Editing a helical minibinder against an F-BAR domain-containing protein

The starting design was a 76-residue minibinder that laid its second and third helices against a helical surface of the target, an F-BAR domain-containing protein. Binder F19, L26, L29, I33 and M54 covered a stretch from target L86 to A104, while binder E57 and E64 formed salt bridges with target R101. The end of helix 3 reached target L36 and L39.

Target sequence: MQPPPRKVKVTQELKHTHAEQMSRLHIKHQTECDLLEDLKTFSQKKAAVERDYAQALHKLANQYLKREWPESLSEEPTDHGNMYTLWKAYLEGIVHVSQTRITACENYRNQVSDPAKTARLQKEQQLRKPYSKMD

Starting binder sequence: SDDESDDESEEMKKLKRQFFIAKKKLDKLIDLIESSNGSYSPARKAILADLKEMREEVKAMAREQIVEMLLAKLLQ

The two are predicted to dock like this:
């Protein structure tokens, strides 16, 4: 079999190179869309995990703060008084930090109204039809 | 649909106030322990260190919110 003429071989190499570039662009675009979706999903799940953790600590610390220690208040003034004061301060610290974390996680959820989805849709703008959701 | 982002949503202002209040409450707890006449003990040292670390955690939450707001803006 004869090799193709030089001019035909050059044209085939250009077509191959172009197809490779288009494939790389497509992969890059798809990767960017996947990354944006992962960013959104991870951030939402991370905030939920942090909120659940903080809620559990908040509840736990409050349970122990409600525990009354009449003996520590009326007994020897030395170690029991100082330890109760330290213990209460520690539990109150946990309450303040956990409440702040709960509020921050809830604010993040409210502020992130899905900007990653919006960016992904703008990059994929070709195919989506707006009426797949009837209202 | 989308917020025009202005300047500071009411929720963000409320959150900033809560960071400030939480930090002040932790400051008061730390001051209470540091000013007490209690003798040195490993428990006192450990609790004081943990309270100071909690205060640093509140400051980190404020920075996390700033980073998350910037990230959300970039994703638009």
């Amino acid at each position: 079999m004869q090799p193709p003429p030089r001019k035909v071989k050059v044209t085939q190499e250009l077509k191959h190179t172009h197809a490779e570039q288009m494939s790389r662009l497509h992969i890059k675009h798809q990767t960017e869309c996947d990354l944006l979706e992962d960013l959104k999903t991870f951030s939402q799940k991370k905030a939920a995990v942090e909120r659940d953790y903080a809620q559990a600590l908040h509840k736990l610390a409050n349970q122990y703060l409600k525990r009354e220690w009449p003996e520590s208040l009326s007994e020897e003034p030395t170690d029991h008084g100082n330890m109760y004061t330290l213990w209460k301060a520690y539990l109150e610290g946990i309450v303040h930090v956990s409440q702040t974390r709960i509020t921050a996680c809830e604010n993040y959820r409210n502020q992130v109204s899905d900007p990653a989805k919006t960016a992904r849709l703008q990059k994929e703008q070709q195919l989506r039809k707006p009426y797949s959701k009837m209202d | 649909s989308d917020d025009e982002s202005d300047d500071e949503s009411e929720e963000m202002k409320k959150l900033k106030r809560q960071f400030f209040i939480a930090k002040k409450k932790l400051d008061k707890l730390i001051d209470l322990i540091e000013s007490s006449n209690g003798s040195y003990s490993p428990a006192r040292k450990a609790i004081l260190a943990d309270l100071k670390e909690m205060r640093e955690e509140v400051k980190a939450m404020a920075r996390e919110q700033i980073v998350e707001m910037l990230l959300a803006k970039l994703l638009q």

All structures and outcomes here were computed, and none was measured. Each round applied several binder edits together to the incumbent, the best design up to that point.

1. The first round combined I33V, A43F and Q65I. I33 had touched target L86 and A89, A43 had no lasting contact, and Q65 skimmed target A104, N107, Y108 and Q111. The variant was predicted to be comparable to the incumbent, which stayed. F43 reached target M83, L86 and W87, and I65 met A104, but V33 lost A89. Gains and losses may have cancelled.

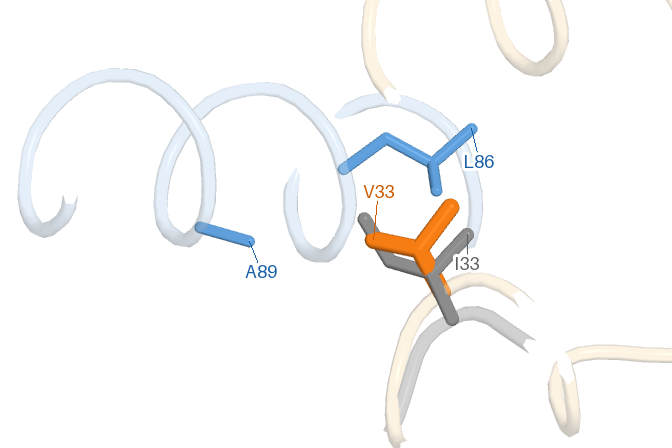
Binder edit I33V beside target L86 and A89, with the old side chain gray, the new one orange and target residues blue. Here and below, any dashes link polar atoms that lie close in one sampled model; a bond that most other predictions lack is treated as absent in the text.

2. Next came M54A, M61F and M69V. M54 had covered target Y90, G93, I94 and V97, M61 had met target T100 and R101, and M69 had brushed target Q111. The model expected binding to fall sharply, and the edits were dropped. No reliable placement emerged, so contacts could not explain the result, though alanine would plausibly leave the methionine's broad patch uncovered.

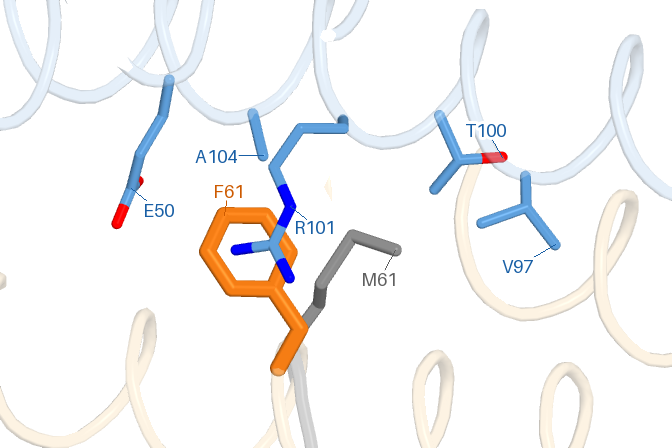
Binder edit M61F, overlaid on the earlier pose, near target E50, V97, T100, R101 and A104.

3. This round tried L26T, L29A and A72K. L26 had rested against target G93 and V97, and L29 against A89 and E92, while A72 had no regular partner. The set was predicted to weaken binding greatly and was discarded. The model could not place this binder with confidence. Shortening neighbouring leucines may have removed too much nonpolar surface from helix 2.

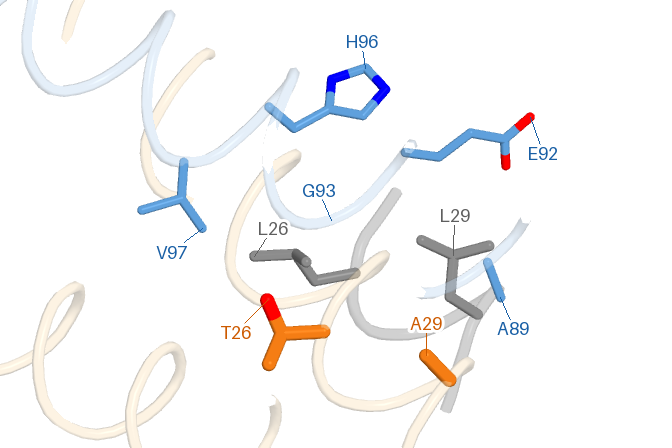
Binder edits L29A and L26T with target A89, E92, G93, H96 and V97.

4. A43F returned with M54H and E64A, changing the free alanine, the methionine over target Y90 to V97, and a partner of target R101. In the prediction, this binder engaged the target far less tightly, so the incumbent stayed. The pose shifted, H54 kept only target V97, and A64 made no salt bridge. F43 made the same contacts as in round 1, which suggested that the other edits were responsible.

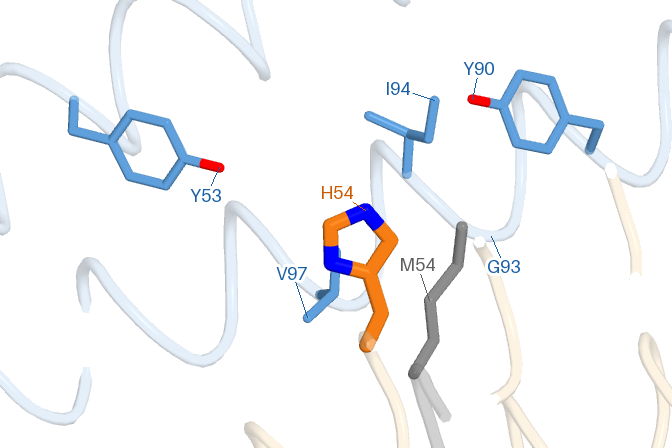
Binder edit M54H among target Y53, Y90, G93, I94 and V97.

5. The edits were E57A, L71I and A72N. E57 had touched target V97 and paired with R101, L71 had met target L39, and A72 was unengaged. The variant was a weaker predicted hit and was set aside. N72 reached target V112, but A57 and I71 lost their contacts. The missing salt bridge was a plausible cost.

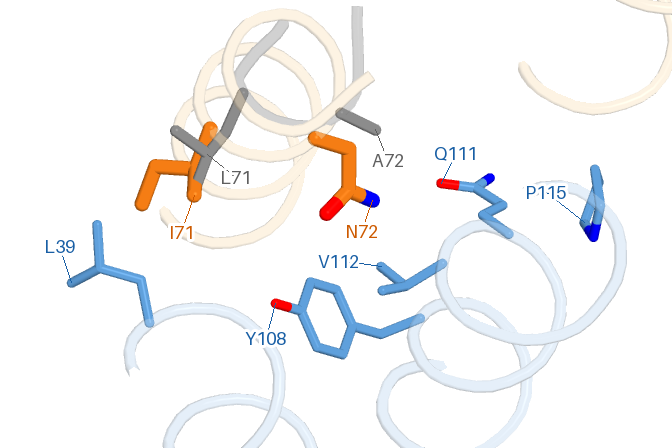
Binder edits A72N and L71I near target L39, Y108, Q111, V112 and P115.

6. G38T, E68M and A72V followed. G38, in a loop, had grazed target N82, E68 had lain against target Y108, and A72 still lacked a partner. The model expected binding to rise, and this variant became the incumbent. T38 settled against target N82, M68 against L39, Y108 and V112, and V72 against P115 and A116. Binder E64 gained a salt bridge to target K46, though it also neared the like-charged E50. Nonpolar side chains probably suited this greasy patch, but no edit was tested alone.

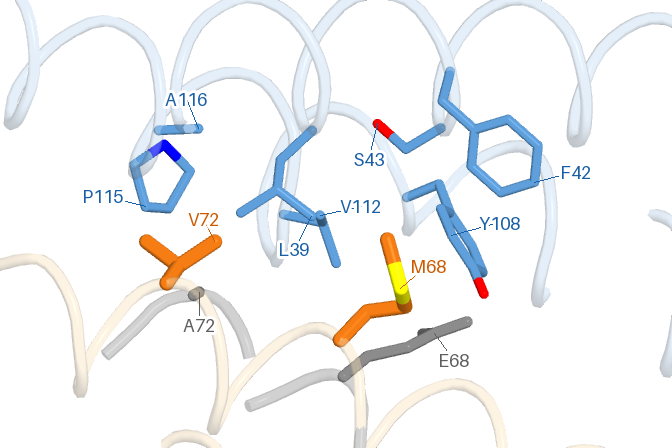
Binder edits E68M and A72V, with the old binder overlaid on the new pose, beside target L39, F42, S43, Y108, V112, P115 and A116.

7. This round joined F19E, L26N and M54V. F19 had covered target T100 and A104, with L26 and M54 flanking target G93 and V97. The edits were predicted to weaken binding severely and were not kept. E19 lost its contacts, N26 met target H96 instead, and V54 retained only V97. Stripping nonpolar bulk from the middle of the interface was the likely cause.

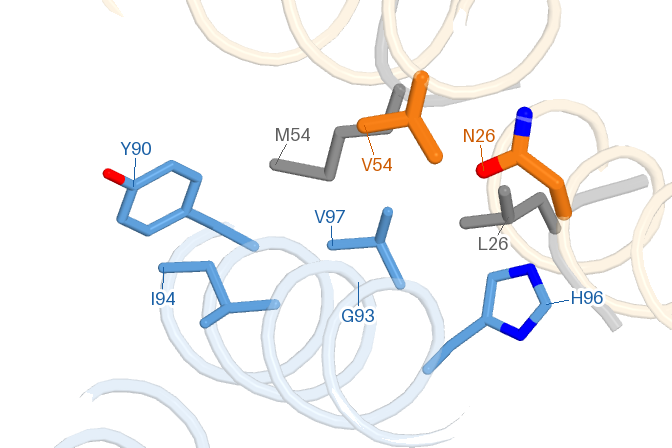
Binder edits M54V and L26N with target Y90, G93, I94, H96 and V97.

8. L29I, R44S and L71I altered residues touching target A89 and E92, L86, and L39, respectively. The modelled binder engaged the target about as tightly as the incumbent, which remained. I29 and S44 kept the same partners, while I71 only brushed L39. That tolerance made L71I a less likely culprit in round 5.

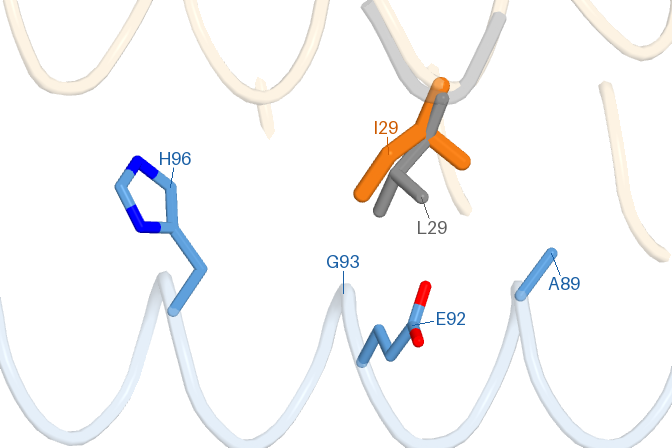
Binder edit L29I beside target A89, E92, G93 and H96.

9. I33V was tried again, with S5D and A60E. Of the old residues, only I33 had steady partners, target L86 and A89. The result was a comparable predicted hit, and the incumbent stood. V33 again kept only L86, while D5 and E60 stayed clear of the target. New contacts from the binder loop to target D79, N82 and M83 brought no evident advantage.

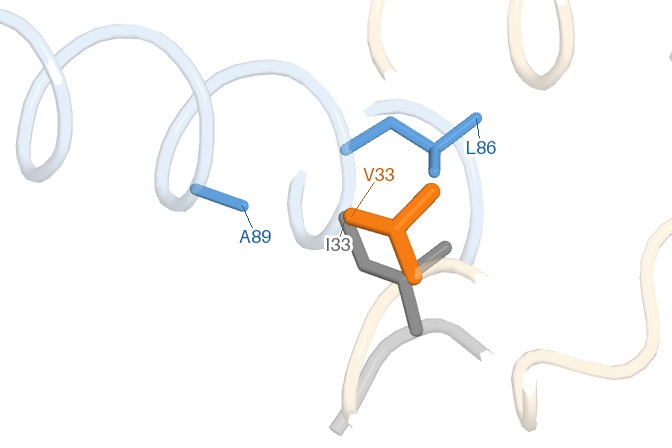
Binder edit I33V next to target L86 and A89.

10. Next were L15I, R44K and I47V. L15 had lightly touched target Q111, while R44 and I47 lay against target L86. The model expected binding to hold, and nothing was carried forward. I15 sat more closely against Q111, and K44 and V47 both kept L86. These conservative edits apparently preserved what mattered.

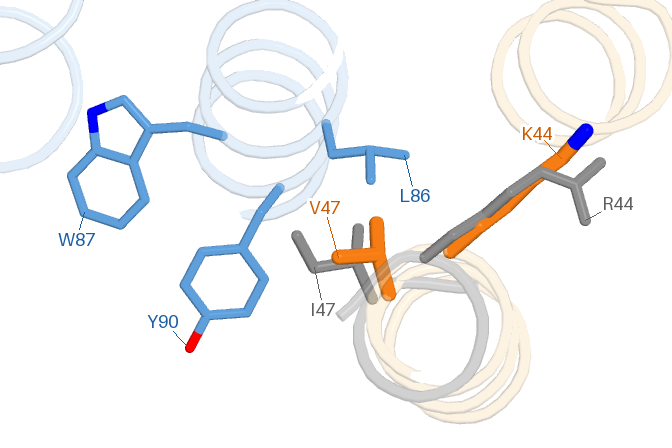
Binder edits I47V and R44K near target L86, W87 and Y90.

11. This round combined Q18N, M68T and L75V. Q18 had touched target T103 and hydrogen-bonded to N107, and M68 had spanned target L39, Y108 and V112. L75 had met target E32, L35 and L36, with a backbone hydrogen bond to K123. The set was predicted to weaken binding and was dropped. N18 lost its hydrogen bond, T68 lost L39, and V75 kept only L36. The shorter side chains probably lacked the reach.

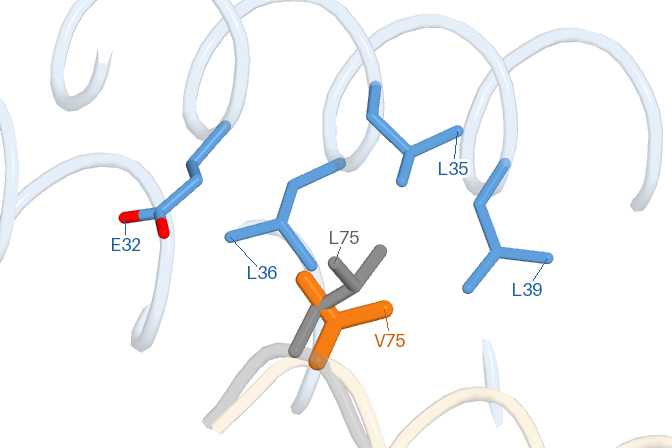
Binder edit L75V with target E32, L35, L36 and L39.

12. Q18Y, L29A and L75E replaced the partner of target T103 and N107, the leucine on target A89 and E92, and the leucine beside target L35 and L36. The variant was computed to engage the target much less tightly, leaving the incumbent in place. In a shifted pose, Y18 met target T100 and T103, A29 scarcely reached A89, and E75 paired with K40. That salt bridge seemed a poor exchange for the leucines' contacts.

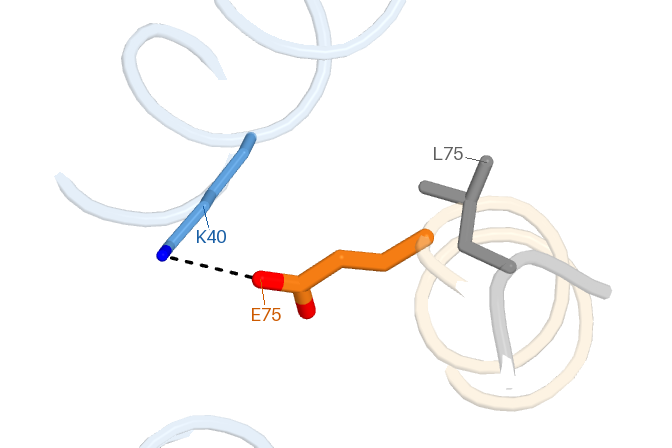
Binder edit L75E near target K40, with the old binder overlaid on the new pose.

13. The edits were L26V, M61I and Q65F. L26 had met target G93 and V97, and M61 target T100 and R101. Q65 had touched target A104 and Y108, hydrogen-bonding to the A104 backbone. This was a stronger predicted hit and became the incumbent. F65 spread across target A104, N107, Y108 and Q111, I61 kept its partners, and V26 merely grazed H96. Binder E11 gained a hydrogen bond to target Q111, while Q18 lost its bond to N107. The ring's broad coverage may have driven the gain, though it was not isolated.

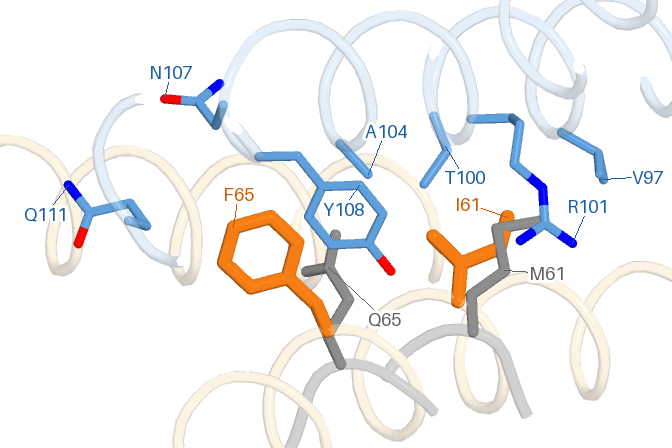
Binder edits Q65F and M61I among target V97, T100, R101, A104, N107, Y108 and Q111.

14. S39N, E64Y and L75W came next. S39 had no steady partner, E64 had bridged target K46 and R101, and L75 had lain against target E32, L35 and L36. The model expected binding to fall, and the edits were discarded. N39 remained free, Y64 only skimmed K46, and W75 kept just L36. Extra bulk apparently replaced neither the charge pairing nor the leucine's fit.

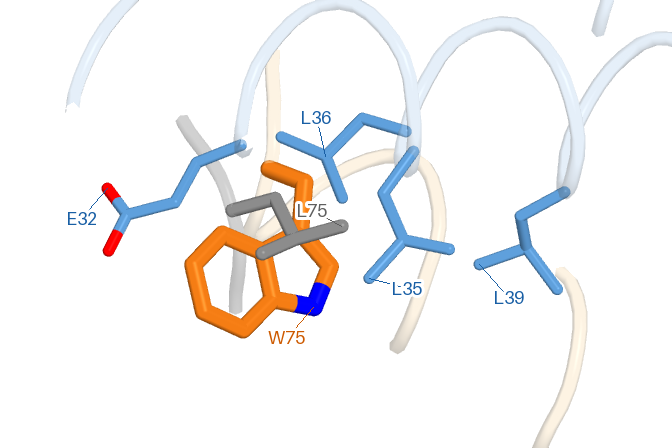
Binder edit L75W beside target E32, L35, L36 and L39.

15. This round tried E11N, L51K and V72I. E11 had hydrogen-bonded to target Q111, L51 had touched target A89, and V72 target P115 and A116. The set was predicted to weaken binding, so the incumbent stayed. I72 added target L39 and V112, but N11 lost the hydrogen bond. K51 lay against target G93 and bonded to the Y90 backbone, while binder M54 lost Y90 and E57 lost its salt bridge. The lysine may have unsettled this mostly nonpolar region.

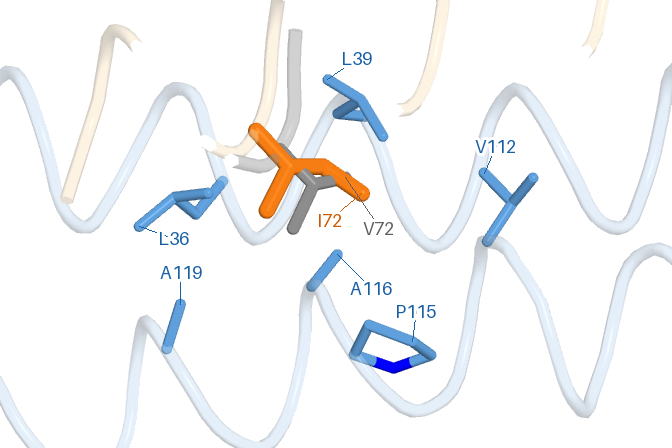
Binder edit V72I with target L36, L39, V112, P115, A116 and A119.

16. L29I and I33V were joined by M68L. The old residues had touched target A89 and E92, L86 and A89, and F42 and V112, respectively. The binder was predicted to engage the target about as tightly as the incumbent, which was retained. I29 kept its partners, V33 lost A89, and L68 added Y108. Similar nonpolar side chains seemed largely interchangeable here.

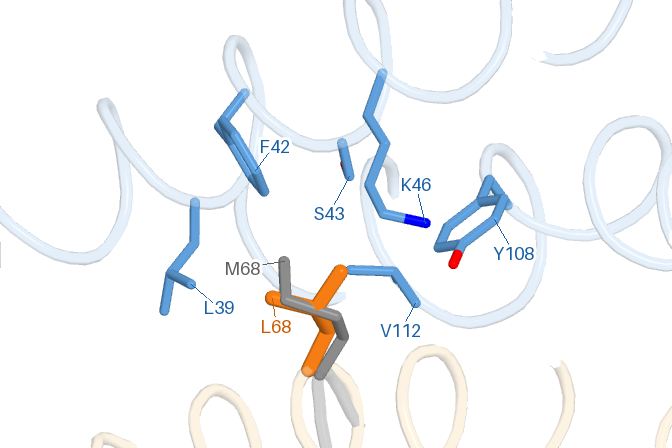
Binder edit M68L near target L39, F42, S43, K46, Y108 and V112.

The best design overall came from round 13 and carried L26V, G38T, M61I, Q65F, E68M and A72V. It was predicted to bind better than the starting design, with a confidently modelled interface.

Final binder sequence: SDDESDDESEEMKKLKRQFFIAKKKVDKLIDLIESSNTSYSPARKAILADLKEMREEVKAIAREFIVMMLLVKLLQ

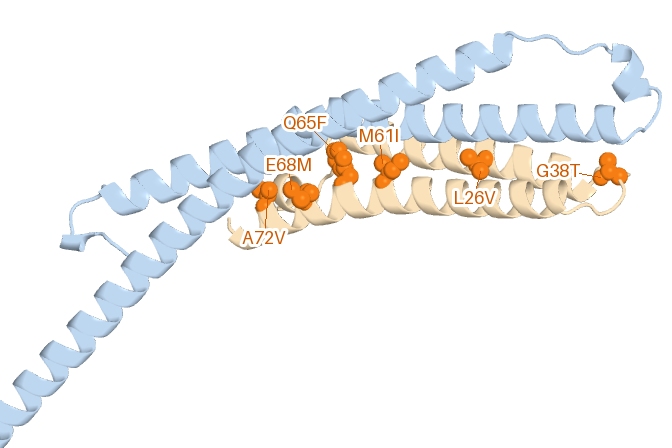
The whole final complex, with the target pale blue, the binder pale orange and side chains that differ from the start as orange spheres.

Because edits came in groups, the preferences at single positions remain inferences. The predictions favored a long nonpolar strip on the binder: methionine at 54 over target Y90 to V97, leucine or isoleucine at 29 by target A89, and phenylalanine at 19 over target T100 and A104. Further along, they favored isoleucine at 61, phenylalanine at 65 by target Y108, methionine or leucine at 68 by target V112, valine at 72 by target P115, and leucine at 75 by target L35 and L36. They also favored keeping binder E57 and E64 opposite target R101 and K46. Binder positions 15, 33, 44, 47 and 71 tolerated modest changes, and 26 accepted valine. The edits to avoid, as far as these predictions showed, were replacing binder M54 or L75, cutting L29 to alanine, removing those glutamates, and putting polar side chains at 19, 26, 51 or 68.